Interviewer: The target is a bacterial toxin, with this sequence: MDFVEARALWLDEKRLVVPLETTSEERYIMIAQLRGKCWSAVYTYRNDRLRIISVRRSRDKERHRYEDDKR

The starting nanobody, numbered sequentially along its chain, is: QLQLVESGGGLVQPGGSLRLSCEASGFTSDNYEDAWYRQAPGKQRELVAFINTDGRPYYADSVKGRFTISRDNAKNTVYLQMNSLRPEDTAIYYCAKIEILGSRDLKFYWGKGTPVTVSS

The predicted pose of the binder on its target:
């Protein structure tokens, strides 16, 4: 997924954001849908600065969590 | 010295329209995206629409066909035309400029927000 497409993931109003446990900085994983596909993005957001660490297709358990969260 | 000032919010009945404006000052480069976010009580702030650096607009599914983001570079102003408003559009609306620092590295500059209430 290129960078422009990655930013479109934040348009998913049903996106699921989960903090990741780290000792040095707080990271988040966002599970979101774009064009019928489920994606997982790892990022930091601090001092109004967003850094996208990685974006990949969601694993089965992440996709199921996303699907189970919306009703 | 960078400032974003929203205006155009208010109370409107369902089915009505509002046009939000965001006037920017102190922003001198072309390496920014423009966006509108909203935050309803008890909810997280959510992206509604944005324009990338080449001028292409993007919208959340819940507003497609009803909202239009546009930009007037001569006036340093970004607009959100909101038509067919619904009670669930009730929120504080924030404009943002998004500085692209690198391919994966963004800096946000926020306005103070303009409240929109859609109610009978």
């Amino acid at each position: 997924m290129d960078f422009v497409e990655a930013r479109a993931l934040w348009l998913d109003e049903k996106r699921l954001v989960v903090p990741l446990e780290t000792t040095s900085e707080e990271r988040y994983i966002m599970i979101a849908q774009l064009r019928g596909k489920c994606w997982s993005a790892v990022y930091t957001y601090r001092n109004d600065r967003l850094r996208i660490i990685s974006v990949r297709r969601s694993r089965d358990k992440e996709r199921h969590r996303y699907e189970d969260d919306k009703r | 010295q960078l400032q974003l000032v929203e205006s155009g919010g208010g109370l409107v009945q369902p089915g009505g329209s509002l046009r939000l404006s965001c006037e920017a000052s102190g922003f001198t480069s072309d390496n920014y995206e423009d966006a509108w976010y909203r935050q309803a009580p008890g909810k997280q702030r959510e992206l509604v629409a944005f324009i990338n650096t080449d001028g292409r607009p993007y919208y959340a599914d819940s507003v497609k066909g009803r909202f239009t983001i546009s930009r007037d570079n001569a006036k340093n102003t970004v607009y959100l035309q909101m038509n067919s408003l619904r009670p669930e559009d009730t929120a504080i609306y924030y404009c943002a400029k998004i500085e692209i620092l690198g391919s994966r590295d963004l800096k946000f500059y926020w306005g103070k927000g303009t409240p929109v209430t859609v109610s009978s």

Designer: Every structure and binding outcome here is computed rather than measured.

Interviewer: The first trial is Tyr59Val/Lys107Ser. Binder Tyr59 grazes target Leu11, while Lys107 rests against target Asp48 and hydrogen-bonds to Asn47's backbone. Would this variant bind less well than the starting design?

Designer: Yes, far less well, according to the prediction. No reliable binding pose emerges. Losing the lysine's contacts may be responsible, but the mutations aren't separated. The starting design remains our template.

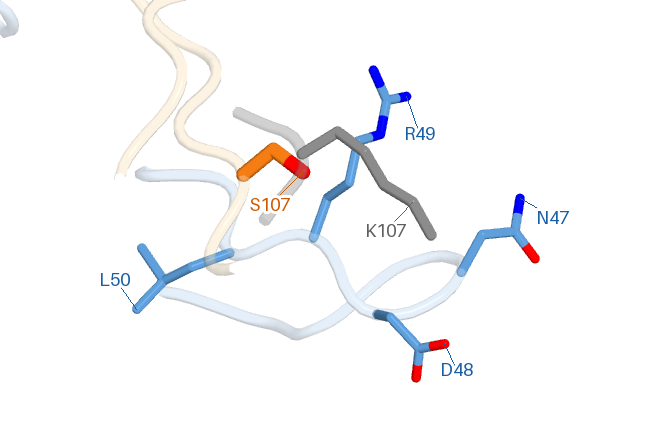
Lys107Ser is shown with the old side chain gray, the new one orange, and target Asn47, Asp48, Arg49 and Leu50 blue. The close-ups each come from a single predicted structure, whose polar contacts are dashed; the discussion ignores those that don't recur across predictions.

Interviewer: Binder Tyr58, in CDR2, touches target Val4. Leu106, in CDR3, touches target Phe3, Arg7 and Leu50, forming a backbone hydrogen bond with the last. How would Tyr58Asp/Leu106Phe change the interaction?

Designer: It is predicted to strengthen it, so both mutations enter the template. Asp58 meets target Leu11, while Phe106 keeps the backbone bond and lies against target Leu50 and Ile52. The ring plausibly suits that hydrophobic patch, though either mutation could contribute.

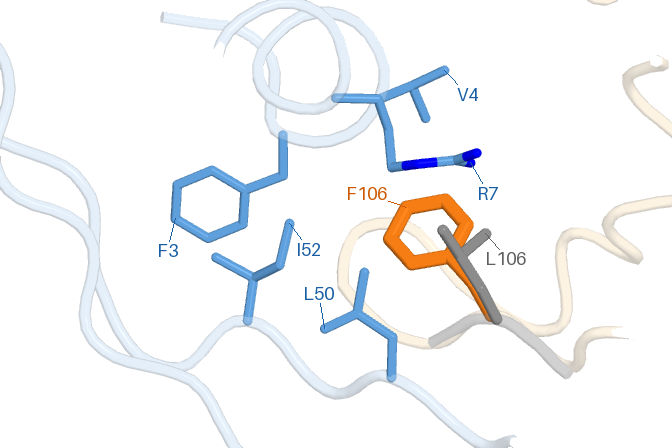
Leu106Phe is shown with target Phe3, Val4, Arg7, Leu50 and Ile52.

Interviewer: In CDR1, Glu33 forms a salt bridge with target Arg7. Does Glu33Phe impair binding?

Designer: Yes, predicted binding is severely impaired, and the binder can't be placed with confidence. Phenylalanine offers the arginine no countercharge, which suggests the salt bridge is an anchor.

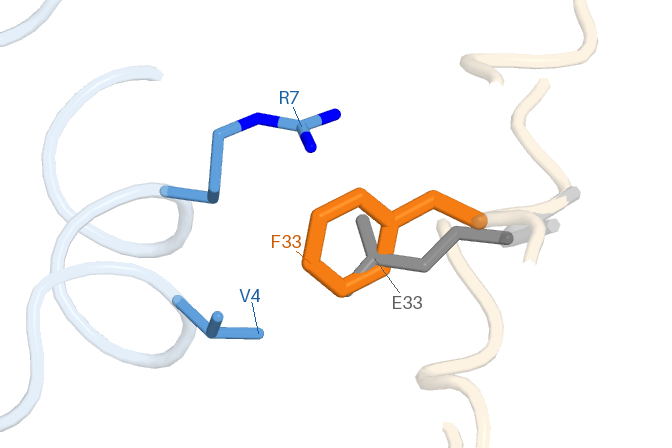
Glu33Phe is overlaid on the template's pose beside target Val4 and Arg7.

Interviewer: In CDR3, Ile98 brushes target Arg7, and Phe106 covers target Leu50 and Ile52. Would Ile98Glu/Phe106Asn bind less well than the template?

Designer: Yes, it is expected to bind much less well. Without a dependable pose, I can only suspect that these polar replacements remove useful hydrophobic packing.

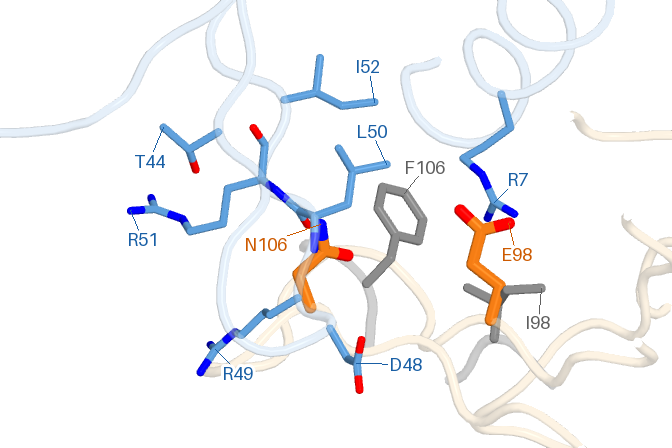
Ile98Glu/Phe106Asn is overlaid on the template's pose near target Arg7, Leu50 and Ile52.

Interviewer: Binder Phe108 contacts target Tyr45, Asp48 and Leu50, with a backbone bond to Asp48. How would Ile98Asn/Phe108Ile, which also replaces the isoleucine grazing target Arg7, change the interaction?

Designer: It would weaken the modelled interaction. Ile108 keeps only the backbone bond, and Asn98 still grazes Arg7. Binder Trp110 gains a hydrogen bond to target Asp48, but binder Arg38 loses its salt bridge to target Glu13. The missing ring is one plausible cause.

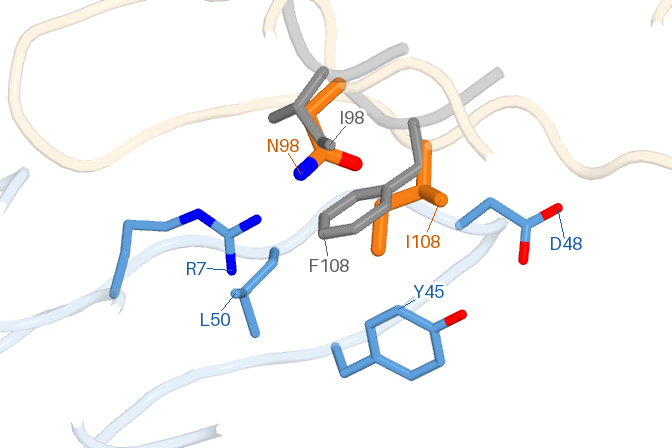
Ile98Asn/Phe108Ile appears with target Arg7, Tyr45, Asp48 and Leu50.

Interviewer: Neither Asn52 in CDR2 nor Ile100 in CDR3 touches the target consistently. Does Asn52Trp/Ile100Leu impair binding?

Designer: No, it improves predicted binding and becomes the template. Trp52 spreads across Val4, Glu5 and Ala8 on the target's helix, while Leu100 just reaches target Arg7. Framework Glu46 also trades an unfavorable approach to target Glu13 for a salt bridge with Arg15. The broad indole looks like the main contributor, though it isn't tested alone.

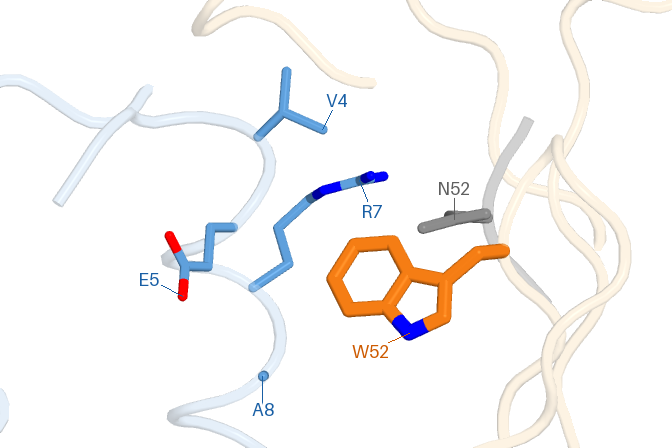
Asn52Trp is shown beside target Val4, Glu5, Arg7 and Ala8.

Interviewer: Binder Phe106 now sits against target Arg7, Leu50 and Ile52. Would Phe106Gln bind less well than the template?

Designer: Yes, far less well in the prediction, with no convincing pose. As a single mutation, this suggests the patch needs a hydrophobic partner that a polar amide can't replace.

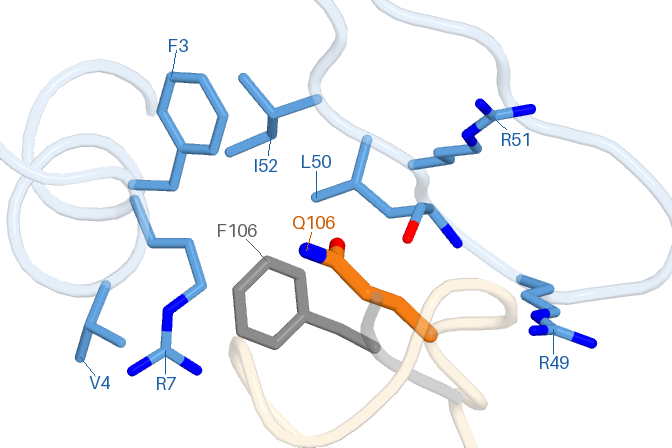
Phe106Gln is overlaid on the template's pose near target Arg7, Leu50 and Ile52.

Interviewer: Glu99 and Gly102 in CDR3 have no lasting target contacts. How would Glu99Val/Gly102Ser change the interaction?

Designer: It likely wouldn't change predicted binding, so the template stays. Neither new residue engages the target. Shifts elsewhere may cancel out: binder Ser103 gains a backbone bond to target Val4, for example, while binder Glu46 loses its salt bridge.

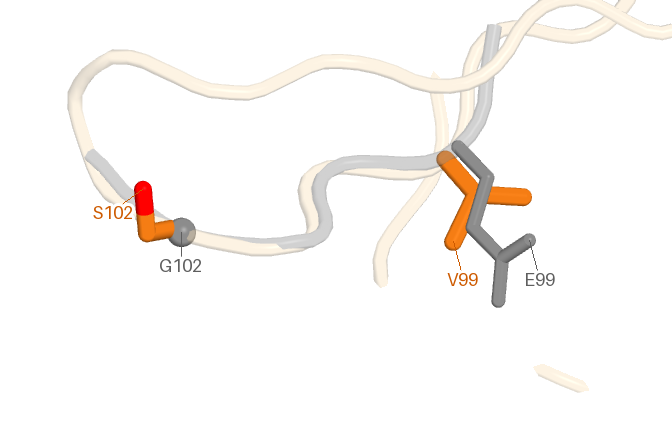
Glu99Val/Gly102Ser is shown with no target residue close enough to draw.

Interviewer: Does Phe108His, replacing the ring against target Tyr45, Asp48 and Leu50, impair binding?

Designer: No, computed binding is about the same, and the template keeps Phe108. Histidine preserves those contacts and the backbone bond, probably because it is also a flat ring. Binder Trp110 gains a hydrogen bond to target Asp48, while binder Arg104 loses its packing against target Ile52.

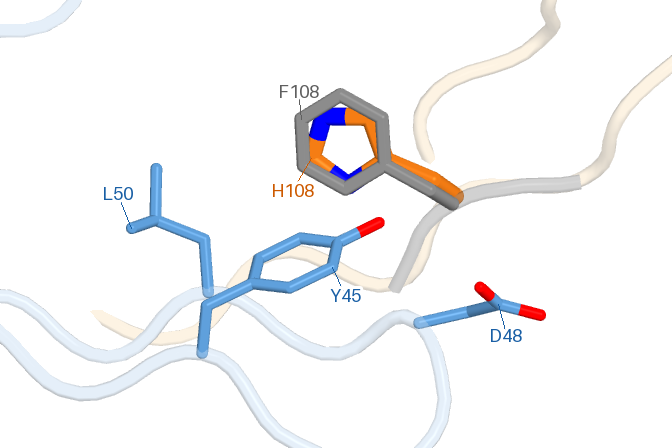
Phe108His appears with target Tyr45, Asp48 and Leu50.

Interviewer: In CDR2, Phe50 now lacks a stable target contact, while Trp52 covers target Val4, Glu5 and Ala8. Would Phe50Gln/Trp52Tyr bind less well?

Designer: Yes, the predicted loss is large. Tyr52 only skims target Arg7, Ala8 and Leu11, Gln50 stays unengaged, and binder Glu46 loses its salt bridge. The smaller ring probably covers the helix poorly, although Phe50 might also provide internal support.

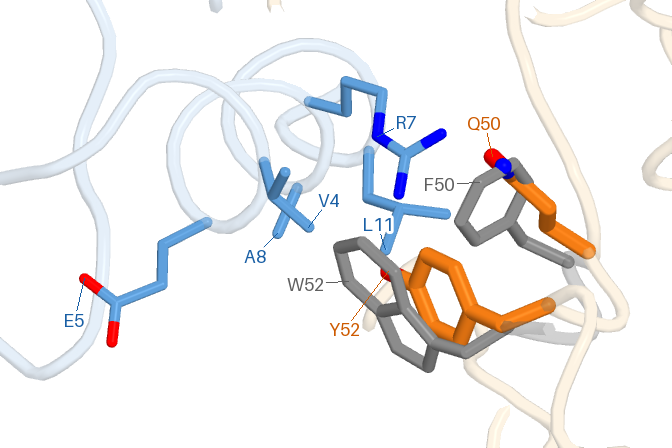
Phe50Gln/Trp52Tyr is shown with target Val4, Glu5, Arg7, Ala8 and Leu11.

Interviewer: Binder Leu100 lightly touches target Arg7. How would Leu100Val change the interaction?

Designer: Little change is predicted, and Leu100 stays. The shorter valine loses that marginal contact, which apparently contributes little.

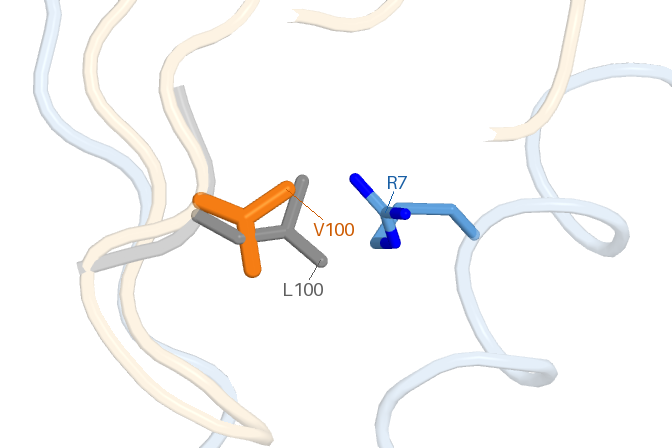
Leu100Val is shown near target Arg7.

Interviewer: Binder Arg104 touches target Phe3 and Ile52, bonds to the backbones of Ile52 and Ile53, and lies near the like-charged Arg51. Binder Phe106 contacts target Arg7, Leu50 and Ile52. Does Arg104Tyr/Phe106Leu impair binding?

Designer: Yes, modelled binding is greatly impaired. Tyr104 keeps the packing and the Ile52 bond, shedding both the charge repulsion and the Ile53 bond. Leu106 no longer reaches Ile52. Either lost contact could matter.

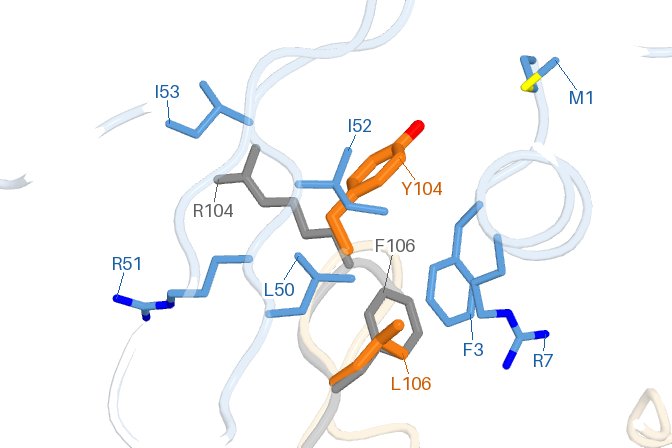
Arg104Tyr/Phe106Leu appears with target Phe3, Arg7, Leu50, Arg51, Ile52 and Ile53.

Interviewer: Binder Phe50 has no regular target partner, and Ile98 grazes target Arg7. Would Phe50Trp/Ile98Trp bind less well?

Designer: Yes, it is predicted to bind far less well. Trp50 leans on Arg7 and Trp98 brushes it, but binder Trp52 loses its packing with target Glu5, as does binder Lys107 with target Asp48. The added bulk may displace useful neighbors.

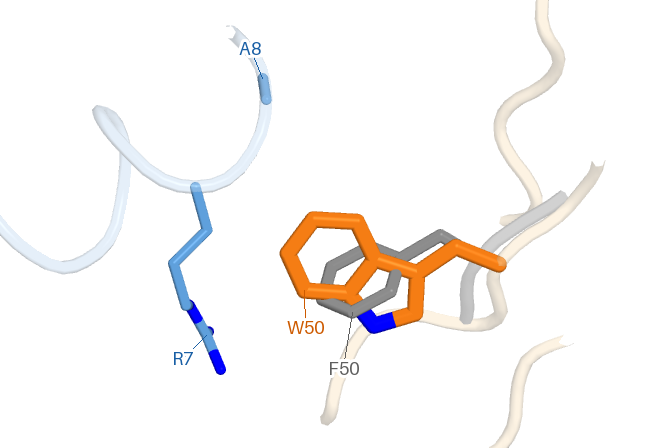
Phe50Trp is shown beside target Arg7 and Ala8.

Interviewer: Binder Gly102 makes no persistent contact, while Arg104 lies against target Phe3 and Ile52, near Arg51. How would Gly102Ser/Arg104Tyr change the interaction?

Designer: It would strengthen the computed interaction, and both mutations join the template. Ser102 stays unengaged, while Tyr104 keeps the Phe3 contact and the backbone bond to Ile52. Removing a positive charge beside Arg51 may help, though serine's part isn't isolated. This also points to Phe106Leu as the likelier problem in Arg104Tyr/Phe106Leu.

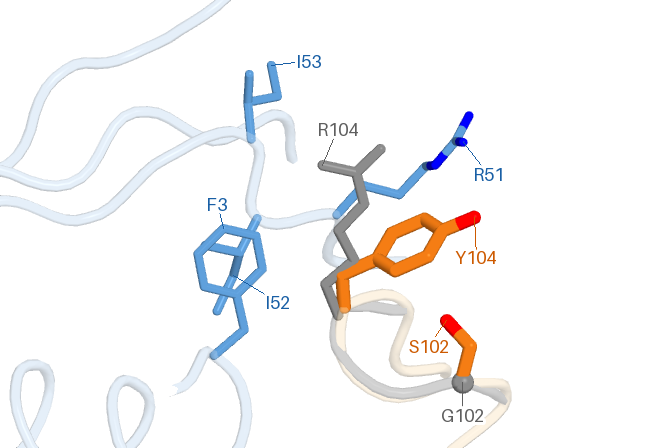
Gly102Ser/Arg104Tyr appears with target Phe3, Arg51, Ile52 and Ile53.

Interviewer: Does Phe106Tyr, adding a hydroxyl to the ring against target Arg7, Leu50 and Ile52, impair binding?

Designer: Yes, predicted binding is impaired. Tyr106 keeps the same partners, and binder Trp52 gains contact with target Arg7, so the contacts don't explain it. Perhaps the hydroxyl is costly to bury.

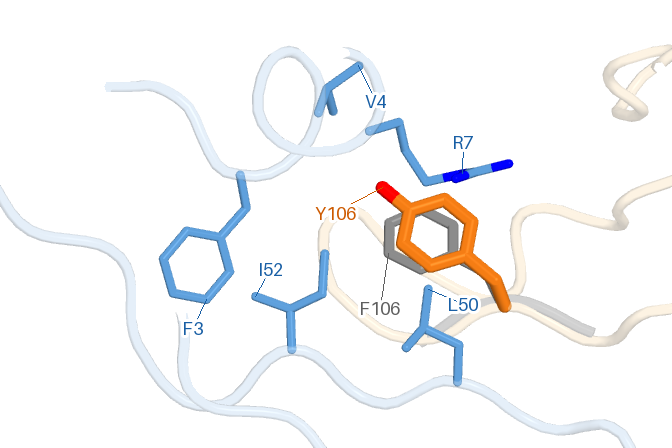
Phe106Tyr is shown with target Phe3, Val4, Arg7, Leu50 and Ile52.

Interviewer: Phe106Tyr/Phe108Gly repeats that mutation and removes the ring touching target Tyr45, Asp48 and Leu50. Would it bind less well than the template?

Designer: Yes, a large loss is predicted, with no trustworthy pose. Phe106Tyr alone is milder, which implicates glycine in the extra damage. It probably removes packing and loosens the backbone that pairs with target Asp48.

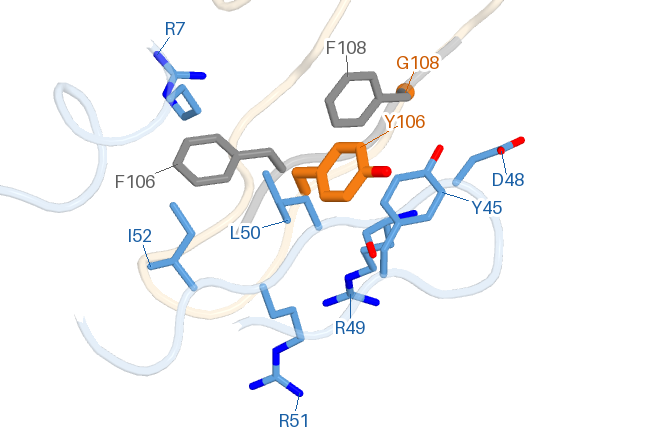
Phe106Tyr/Phe108Gly is overlaid on the template's pose near target Tyr45, Asp48, Leu50 and Ile52.

Interviewer: Binder Trp52 covers target Val4, Glu5 and Ala8, and Phe106 covers target Arg7, Leu50 and Ile52. How would Trp52Tyr/Phe106Leu change the interaction?

Designer: It is expected to weaken it. Tyr52 retains only target Val4, and Leu106 loses target Ile52. Both smaller side chains cover less surface, so each may share the blame.

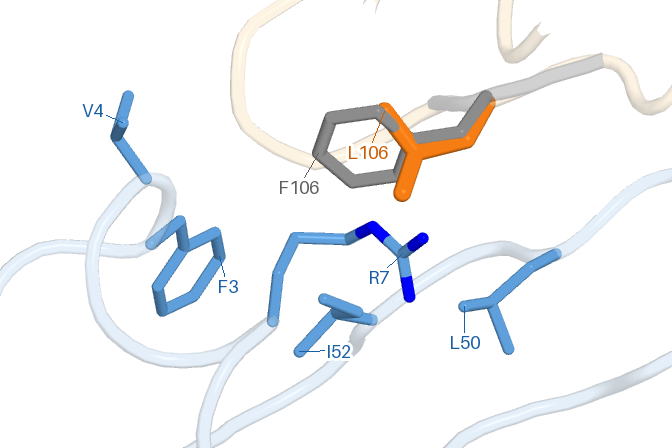
Phe106Leu appears with target Phe3, Val4, Arg7, Leu50 and Ile52.

Interviewer: Binder Phe108 still touches target Tyr45, Asp48 and Leu50. Does Phe108His impair binding in the current template?

Designer: No, here it improves predicted binding and is carried forward. His108 keeps Tyr45, Asp48 and the backbone bond but releases Leu50, while binder Lys107 gains contact with target Arg49. A polar ring may suit this acidic spot. However, the same mutation is neutral without Gly102Ser/Arg104Tyr, so its benefit seems to depend on the surrounding loop.

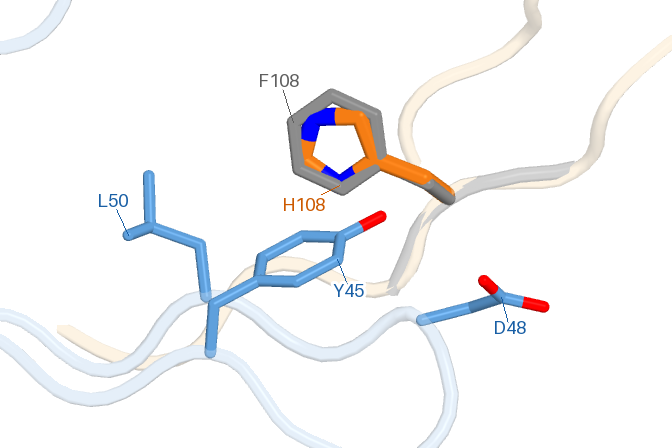
Phe108His is shown beside target Tyr45, Asp48 and Leu50.

Interviewer: Binder Ile98 skims target Arg7, and His108 rests against target Tyr45 and Asp48. Would Ile98Leu/His108Trp bind less well?

Designer: Yes, far less well by prediction, and no reliable pose is found. Tryptophan may be too large here, although an effect of Leu98 can't be excluded.

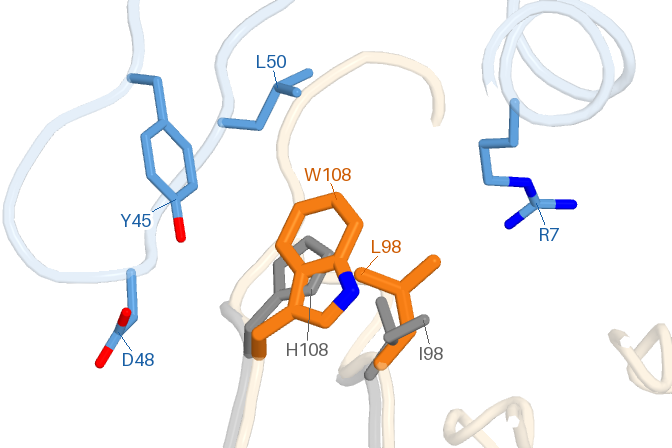
Ile98Leu/His108Trp is overlaid on the template's pose near target Arg7, Tyr45, Asp48 and Leu50.

Interviewer: Which design is best overall?

Designer: The one carrying Asn52Trp/Tyr58Asp/Ile100Leu/Gly102Ser/Arg104Tyr/Leu106Phe/Phe108His. It has a confidently modelled interface and is predicted to bind far better than the start. Its sequence is: QLQLVESGGGLVQPGGSLRLSCEASGFTSDNYEDAWYRQAPGKQRELVAFIWTDGRPDYADSVKGRFTISRDNAKNTVYLQMNSLRPEDTAIYYCAKIELLSSYDFKHYWGKGTPVTVSS

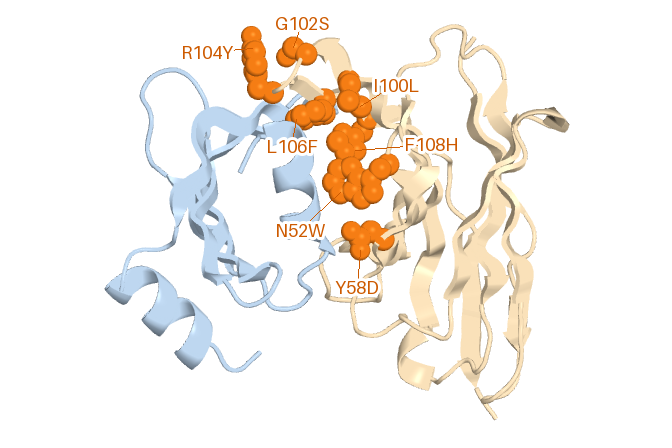
The whole final complex shows the target in pale blue, the binder in pale orange, and side chains that differ from the start as orange spheres.

Interviewer: What does this target want from a binder?

Designer: The predictions favor a CDR3 whose positions 104, 106 and 108 form backbone bonds with target Ile52, Leu50 and Asp48, respectively. Phenylalanine does best among the residues tried at 106. A modest ring, histidine or phenylalanine, suits 108, and uncharged tyrosine appears to suit 104, against target Phe3.

They also favor a broad tryptophan at binder position 52 against the target's helix, and an acidic residue at 33 facing target Arg7. The best design retains binder Lys107 against target Asn47 and Asp48, binder Leu47 against target Trp10 and Leu11, and salt bridges from binder Asp105 and Arg38 to target Arg49 and Glu13.

Binder positions 99, 100 and 102 seem tolerant. The predictions disfavor polar groups at 106 and losing the salt bridge at 33. Less certainly, because those mutations come in pairs, they disfavor shrinking 52, enlarging 50 and 98 together, and placing glycine, isoleucine or tryptophan at 108.